A proline with its ring available for packing marks the binding site on this DUF961 domain-containing protein. It lies on a strand just beyond a small loop, with charged residues on either side. The binder was a nanobody, numbered here sequentially along its chain.

Target sequence: MANRIQEIALTEKNLGSKIKAIYKTERDIYVNGAPVRGRVFTASSEKQRDFEIFVPHLRNSQMLNGREEVKLIDPVARINVKRNNIGNSRSIDMVVYAKRLEVVGGNK

Starting nanobody: QVQLVESGGGLVQAGGSLRLSCAASGFEADYEMMAWYRQAPGKEREWVAAIYSDDGGTKYADSVKGRFTISRDNAKNTVYLQMNSLKPEDTAVYYCYVLDFTQYWGQGTQVTVSA

Folding the sequences together gives this model.
Amino acid sequence: MANRIQEIALTEKNLGSKIKAIYKTERDIYVNGAPVRGRVFTASSEKQRDFEIFVPHLRNSQMLNGREEVKLIDPVARINVKRNNIGNSRSIDMVVYAKRLEVVGGNK
Amino acid sequence: QVQLVESGGGLVQAGGSLRLSCAASGFEADYEMMAWYRQAPGKEREWVAAIYSDDGGTKYADSVKGRFTISRDNAKNTVYLQMNSLKPEDTAVYYCYVLDFTQYWGQGTQVTVSA
Repeated sequence: MANRIQEIALTEKNLGSKIKAIYKTERDIYVNGAPVRGRVFTASSEKQRDFEIFVPHLRNSQMLNGREEVKLIDPVARINVKRNNIGNSRSIDMVVYAKRLEVVGGNK
Repeated sequence: QVQLVESGGGLVQAGGSLRLSCAASGFEADYEMMAWYRQAPGKEREWVAAIYSDDGGTKYADSVKGRFTISRDNAKNTVYLQMNSLKPEDTAVYYCYVLDFTQYWGQGTQVTVSA
């Protein structure tokens, strides 16, 4: 039975309805061991402090001016189950992936 | 529906060559990554090679650098893996993979390299 990444669709009940994000960096993240380039944003909401959003494929991400309120398009949580290499480590890497970000409102 | 169909696997002597193909259908050509993975008996599936849509760049696992080449034919929406200087340790089921925000896997094709 082959391993696969499990995706869990996210809603406002999970992430909150007011998400503020700021561009952090471009970097590779690893999907099933393969490097994937994208943009990383630091984000917070009324329900979740200090989470990261990864938007793969650079041309699908919005450029932000500082910290802005955003709407996530097609957000999913992807959980990478890391094999245990150090005793009782309980590390679960959950990354919020979005197809793109949209800035909320008109002139921000 | 997205479908990935691999071909080109088989039995080959050490030192020989094979070319794997993966025909992709059912999605547009705008993807993050197309890749090959492999799984040997008793081992976890491992990444082998990747090609990226944005610049056509390629990346390889260390174990195959210099021997394997990933390429694509944009007109046919097909990705290839040219495997040269094959070794018995390359024996595995090889899987085509596409990441277009959603993940898509092929069914796999067996490659067997005999000493």

All structures, and all gains, losses and ties reported below, are computational estimates rather than measurements. Each trial edited the best nanobody so far, called the template.

Trial 1 changed tyrosine 31 to phenylalanine, phenylalanine 101 to valine and glutamine 103 to tyrosine, and ranked worse. In the template, Tyr31 of CDR1 made a backbone hydrogen bond with target His57. In CDR3, Phe101 lay against target Asp74 and Tyr97 to Lys99, and Gln103 hydrogen-bonded to target Asn32. The variant could not be placed reliably, leaving its contacts unknown.

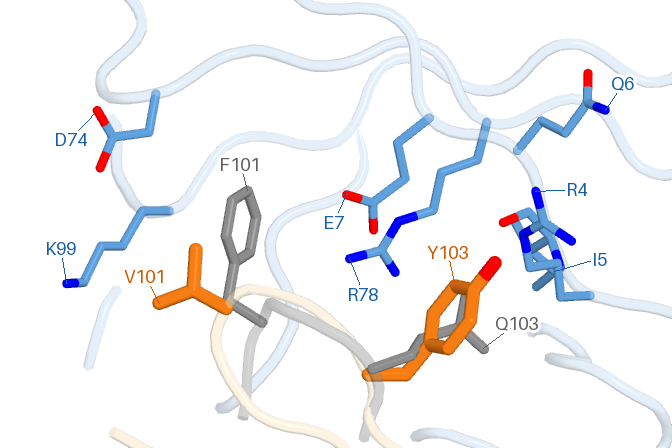
Valine 101 and tyrosine 103 overlaid on the template pose near target Glu7, Asp74 and Lys99, with old side chains gray, new ones orange and the target blue. Here and below, any dashes link polar atoms that lie close in one sampled model; only those that persist from model to model count as bonds in the text.

Trial 2 changed tyrosine 52 and serine 53, both in CDR2, to lysine. Predicted affinity was far lower. Tyr52 had covered target Pro35 and hydrogen-bonded to its backbone, while Ser53 bonded to target His57. No dependable pose emerged, but lysines may be unwelcome so near target Arg37 and Arg59.

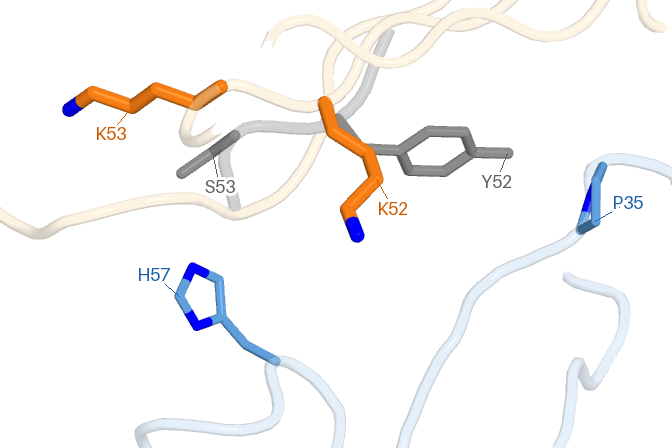
Lysines 52 and 53 overlaid on the template pose by target Pro35 and His57.

Trial 3 combined aspartate 30 to glutamate, serine 53 to tyrosine and lysine 59 to leucine, giving a poorer predicted binder. Binder Asp30 had formed a salt bridge with target Arg59, and binder Lys59 with target Asp28. The new pose was uncertain, though leucine cannot supply the latter charge pair.

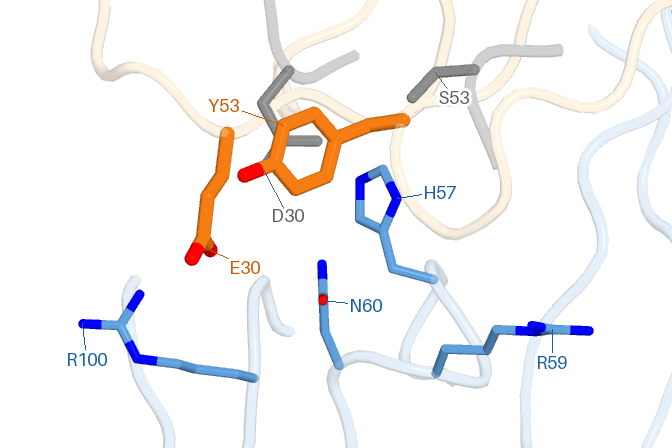
Glutamate 30 and tyrosine 53 near target His57 and Arg59.

In trial 4, tyrosine 52 to arginine, tyrosine 97 to leucine and phenylalanine 101 to tyrosine ranked far worse. Binder Tyr97 had only grazed target Val31 and Asn32, so losing the ring over target Pro35 was a likelier cause, although no reliable pose supported this.

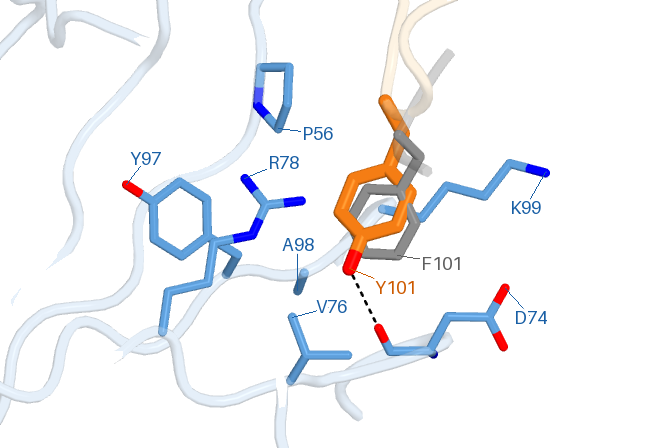
Tyrosine 101 near target Asp74, Tyr97 and Lys99.

Trial 5 changed aspartate 30 to tyrosine, tyrosine 31 to threonine and lysine 59 to histidine, and was predicted to impair binding severely. Its placement was unresolved. Tyrosine and a mostly neutral histidine would be poor substitutes in the salt bridges to target Arg59 and Asp28.

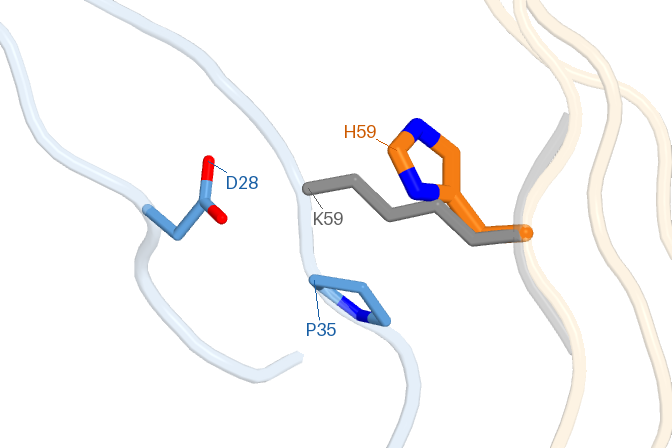
Histidine 59 overlaid on the template pose beside target Asp28 and Pro35.

Trial 6, with aspartate 30 to glycine, serine 53 to tryptophan and threonine 102 to leucine, ranked worse and had no trustworthy pose. Binder Thr102 had made no lasting contact. Glycine removed the acid facing target Arg59, and tryptophan may have crowded the loop bearing target His57.

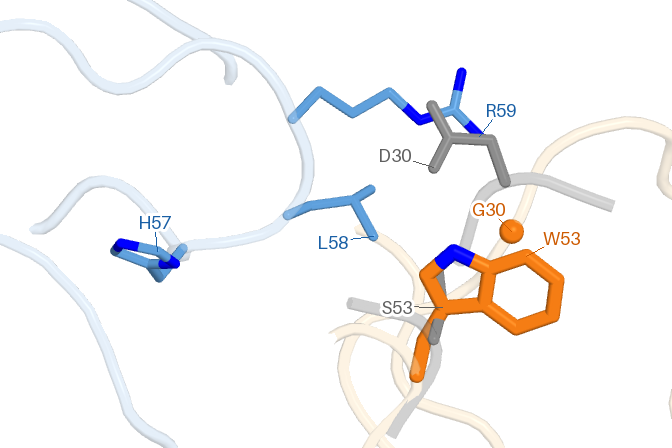
Glycine 30 and tryptophan 53 by target His57, Leu58 and Arg59.

Trial 7 paired tyrosine 31 to phenylalanine with tyrosine 52 to arginine. The result was a far poorer predicted binder with no settled pose. Phenylalanine can retain a backbone hydrogen bond, so suspicion fell more on the arginine, which replaced the ring on target Pro35 with a charge near target Arg37.

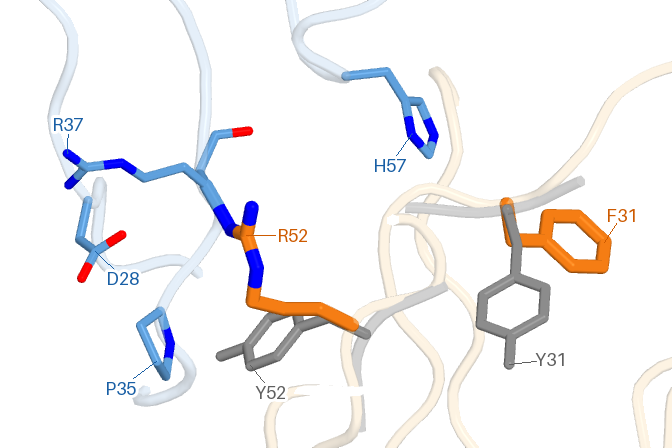
Arginine 52 and phenylalanine 31 near target Pro35, Arg37 and His57.

Trial 8 changed aspartate 30 to glutamine, glutamate 32 to serine and tyrosine 52 to tryptophan, and predicted affinity was lower. Binder Glu32 had rested against target Pro56 and His57. The pose was doubtful, but removing acids beside a basic loop, or losing the tyrosine hydroxyl, could have contributed.

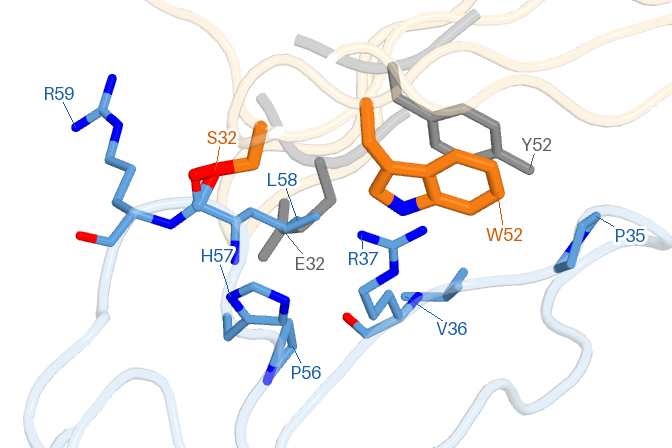
Tryptophan 52 and serine 32 near target Pro35, Pro56 and His57.

Trial 9 introduced tyrosine 52 to threonine, leucine 99 to phenylalanine and phenylalanine 101 to methionine, together predicted to be harmful. The variant was not placed with confidence. Threonine was perhaps too short to reach target Pro35, and phenylalanine too bulky where binder Leu99 had met target Val36.

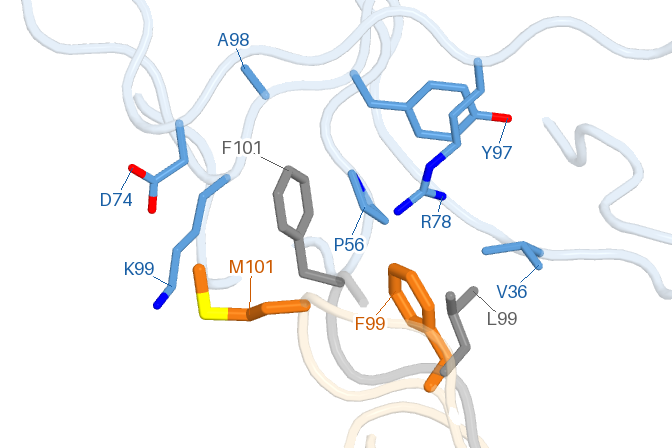
Methionine 101 and phenylalanine 99 overlaid on the template pose near target Val36, Tyr97 and Lys99.

In trial 10, serine 53 to threonine and phenylalanine 101 to tyrosine ranked about the same, and the template stood. Thr53 traded the hydrogen bond to target His57 for packing against target Arg59. Tyr101 kept contact with target Asp74 and Lys99, while binder Met33 lost target Ala34. These conservative edits seemed tolerable.

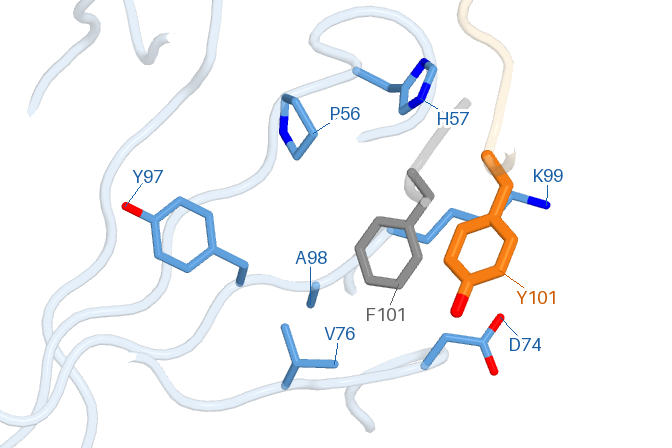
Tyrosine 101 beside target Asp74 and Lys99.

Trial 11 changed methionine 33 to glutamine and glycine 56 to serine, with little change in predicted affinity, and was not kept. Met33 of CDR1 had packed against target Ala34 and Val36. In a shifted pose, Gln33 instead hydrogen-bonded to the backbone of target Arg37 and His57, and binder Phe101 found new neighbors while Gln103 lost target Asn32. Gains and losses apparently balanced. Position 56 stayed clear of the target.

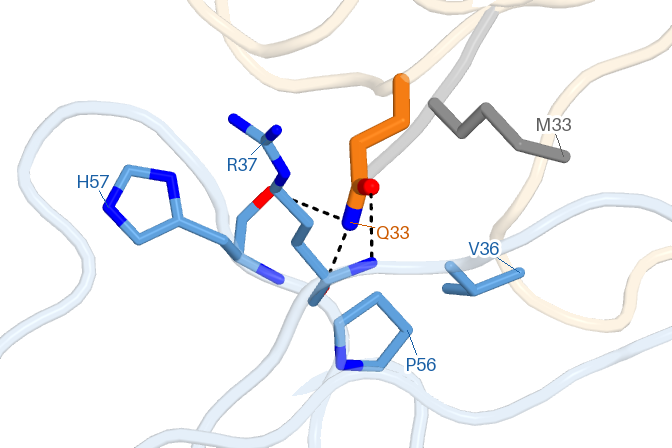
Glutamine 33 near target Val36, Arg37 and His57, with the old binder overlaid on the new pose.

Trial 12 combined glutamate 32 to aspartate, phenylalanine 101 to valine and glutamine 103 to glutamate. The set was predicted to be harmless, but did not replace the template. Binder Asp32 gained a hydrogen bond to target His57, Glu103 kept the bond to target Asn32, and Val101 only brushed target Lys99. The large ring at 101 was apparently dispensable.

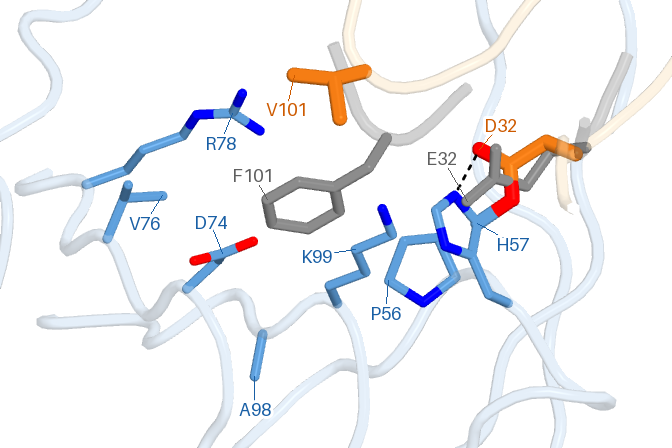
Valine 101 and aspartate 32 near target His57 and Lys99.

Trial 13 changed methionine 33 to phenylalanine, phenylalanine 101 to valine and glutamine 103 to aspartate. It ranked better and became the template. Phe33 added target Pro35 to the Ala34 and Val36 that methionine had touched, and Val101 settled against target Val76, Ala98 and Lys99. Asp103 gave up target Asn32 for a salt bridge with target Arg78, despite the like charge of target Glu7 nearby. Binder Glu32 also paired with target Arg59. Since valine had appeared before without a gain, its companions probably mattered.

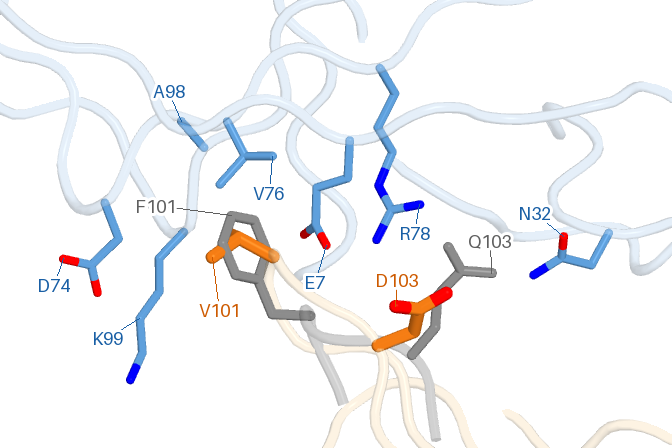
Valine 101 and aspartate 103 among target Glu7, Val76, Arg78 and Lys99.

Trial 14 changed leucine 99 to serine, aspartate 100 to asparagine and threonine 102 to tryptophan, and was predicted to impair binding. In the new template, binder Asp100 engaged target His57 and Lys99, and Thr102 hydrogen-bonded to target Glu7. The variant's pose was unreliable, but serine offers target Val36 little nonpolar surface, and asparagine cannot form a salt bridge.

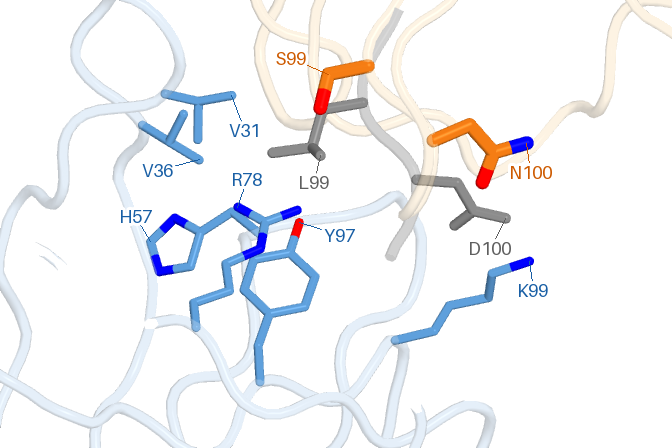
Asparagine 100 and serine 99 near target Val36, His57 and Lys99.

In trial 15, phenylalanine 33 to tyrosine, tyrosine 52 to aspartate and aspartate 103 to serine ranked far worse, without a credible pose. Both rings touching target Pro35 were altered or lost, and the acid paired with target Arg78 was removed. Any of these could have been responsible.

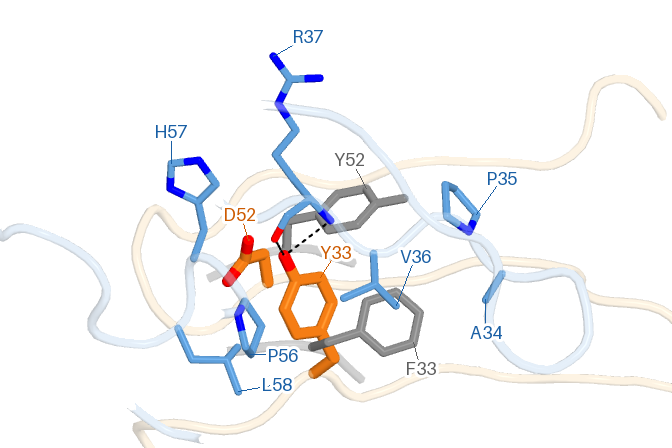
Tyrosine 33 and aspartate 52 near target Pro35, Val36 and Arg37.

Trial 16 changed tyrosine 97 to phenylalanine and threonine 102 to arginine. Predicted affinity was far higher, and both edits were carried forward. Phe97 still only grazed the target. Arg102 replaced threonine's hydrogen bond with packing against target Glu7 and Val76, and binder Asp103 gained a backbone hydrogen bond to that glutamate. A long, positive side chain plausibly suited this acidic and nonpolar patch, though it was never tested alone. The gain came even though binder Tyr52 stopped packing against target Pro35, and binder Glu32 and Asp100 lost their bonds to target Arg59 and His57, respectively.

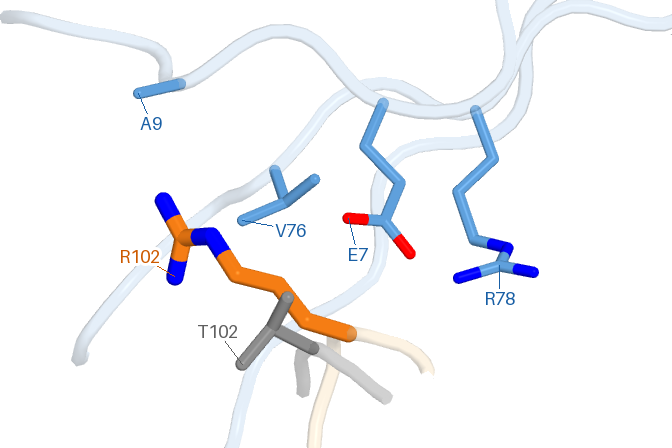
Arginine 102 beside target Glu7 and Val76.

Trial 17 combined alanine 29 to phenylalanine, serine 53 to glycine and lysine 59 to arginine, yielding a better predicted binder and a new template. Position 29 made no steady contact either way, and glycine gave up the hydrogen bond Ser53 had by then formed with target Arg59. Binder Arg59, like the lysine, paired with target Asp28 and lay against target Pro35. These contacts did not explain the gain.

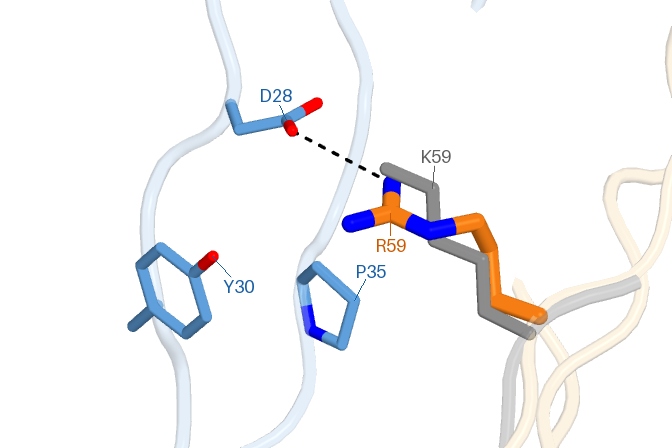
Arginine 59 beside target Asp28, Tyr30 and Pro35.

The design from trial 17 was the best overall, ranking far better than the start and having a confidently modelled interface.

Final nanobody: QVQLVESGGGLVQAGGSLRLSCAASGFEFDYEFMAWYRQAPGKEREWVAAIYGDDGGTRYADSVKGRFTISRDNAKNTVYLQMNSLKPEDTAVYYCFVLDVRDYWGQGTQVTVSA

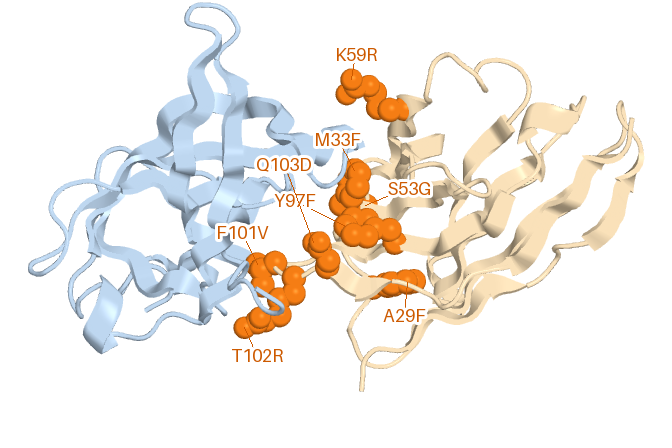
The final complex, with the target pale blue, the binder pale orange and side chains changed from the start as orange spheres.

The predictions favor nonpolar cover over target Ala34, Pro35 and Val36, supplied by binder Phe33, Trp47 and Leu99, with binder Tyr37 and Tyr52 hydrogen-bonding to the target backbone. Around this center they favor matched charges: binder Asp30 for target Arg59, Asp54 and Asp55 for target Arg37, Asp100 for target Lys99, Asp103 for target Arg78, and a basic residue at binder position 59 for target Asp28. Near target Val76 and Glu7, valine at 101 and arginine at 102 appear to fit well.

They disfavor replacing binder Tyr52, Asp30, Tyr31 or Leu99, removing the positive charge at 59, or placing a large residue at 53. Every such variant ranked worse, although each also carried other edits, so these cautions remain inferences.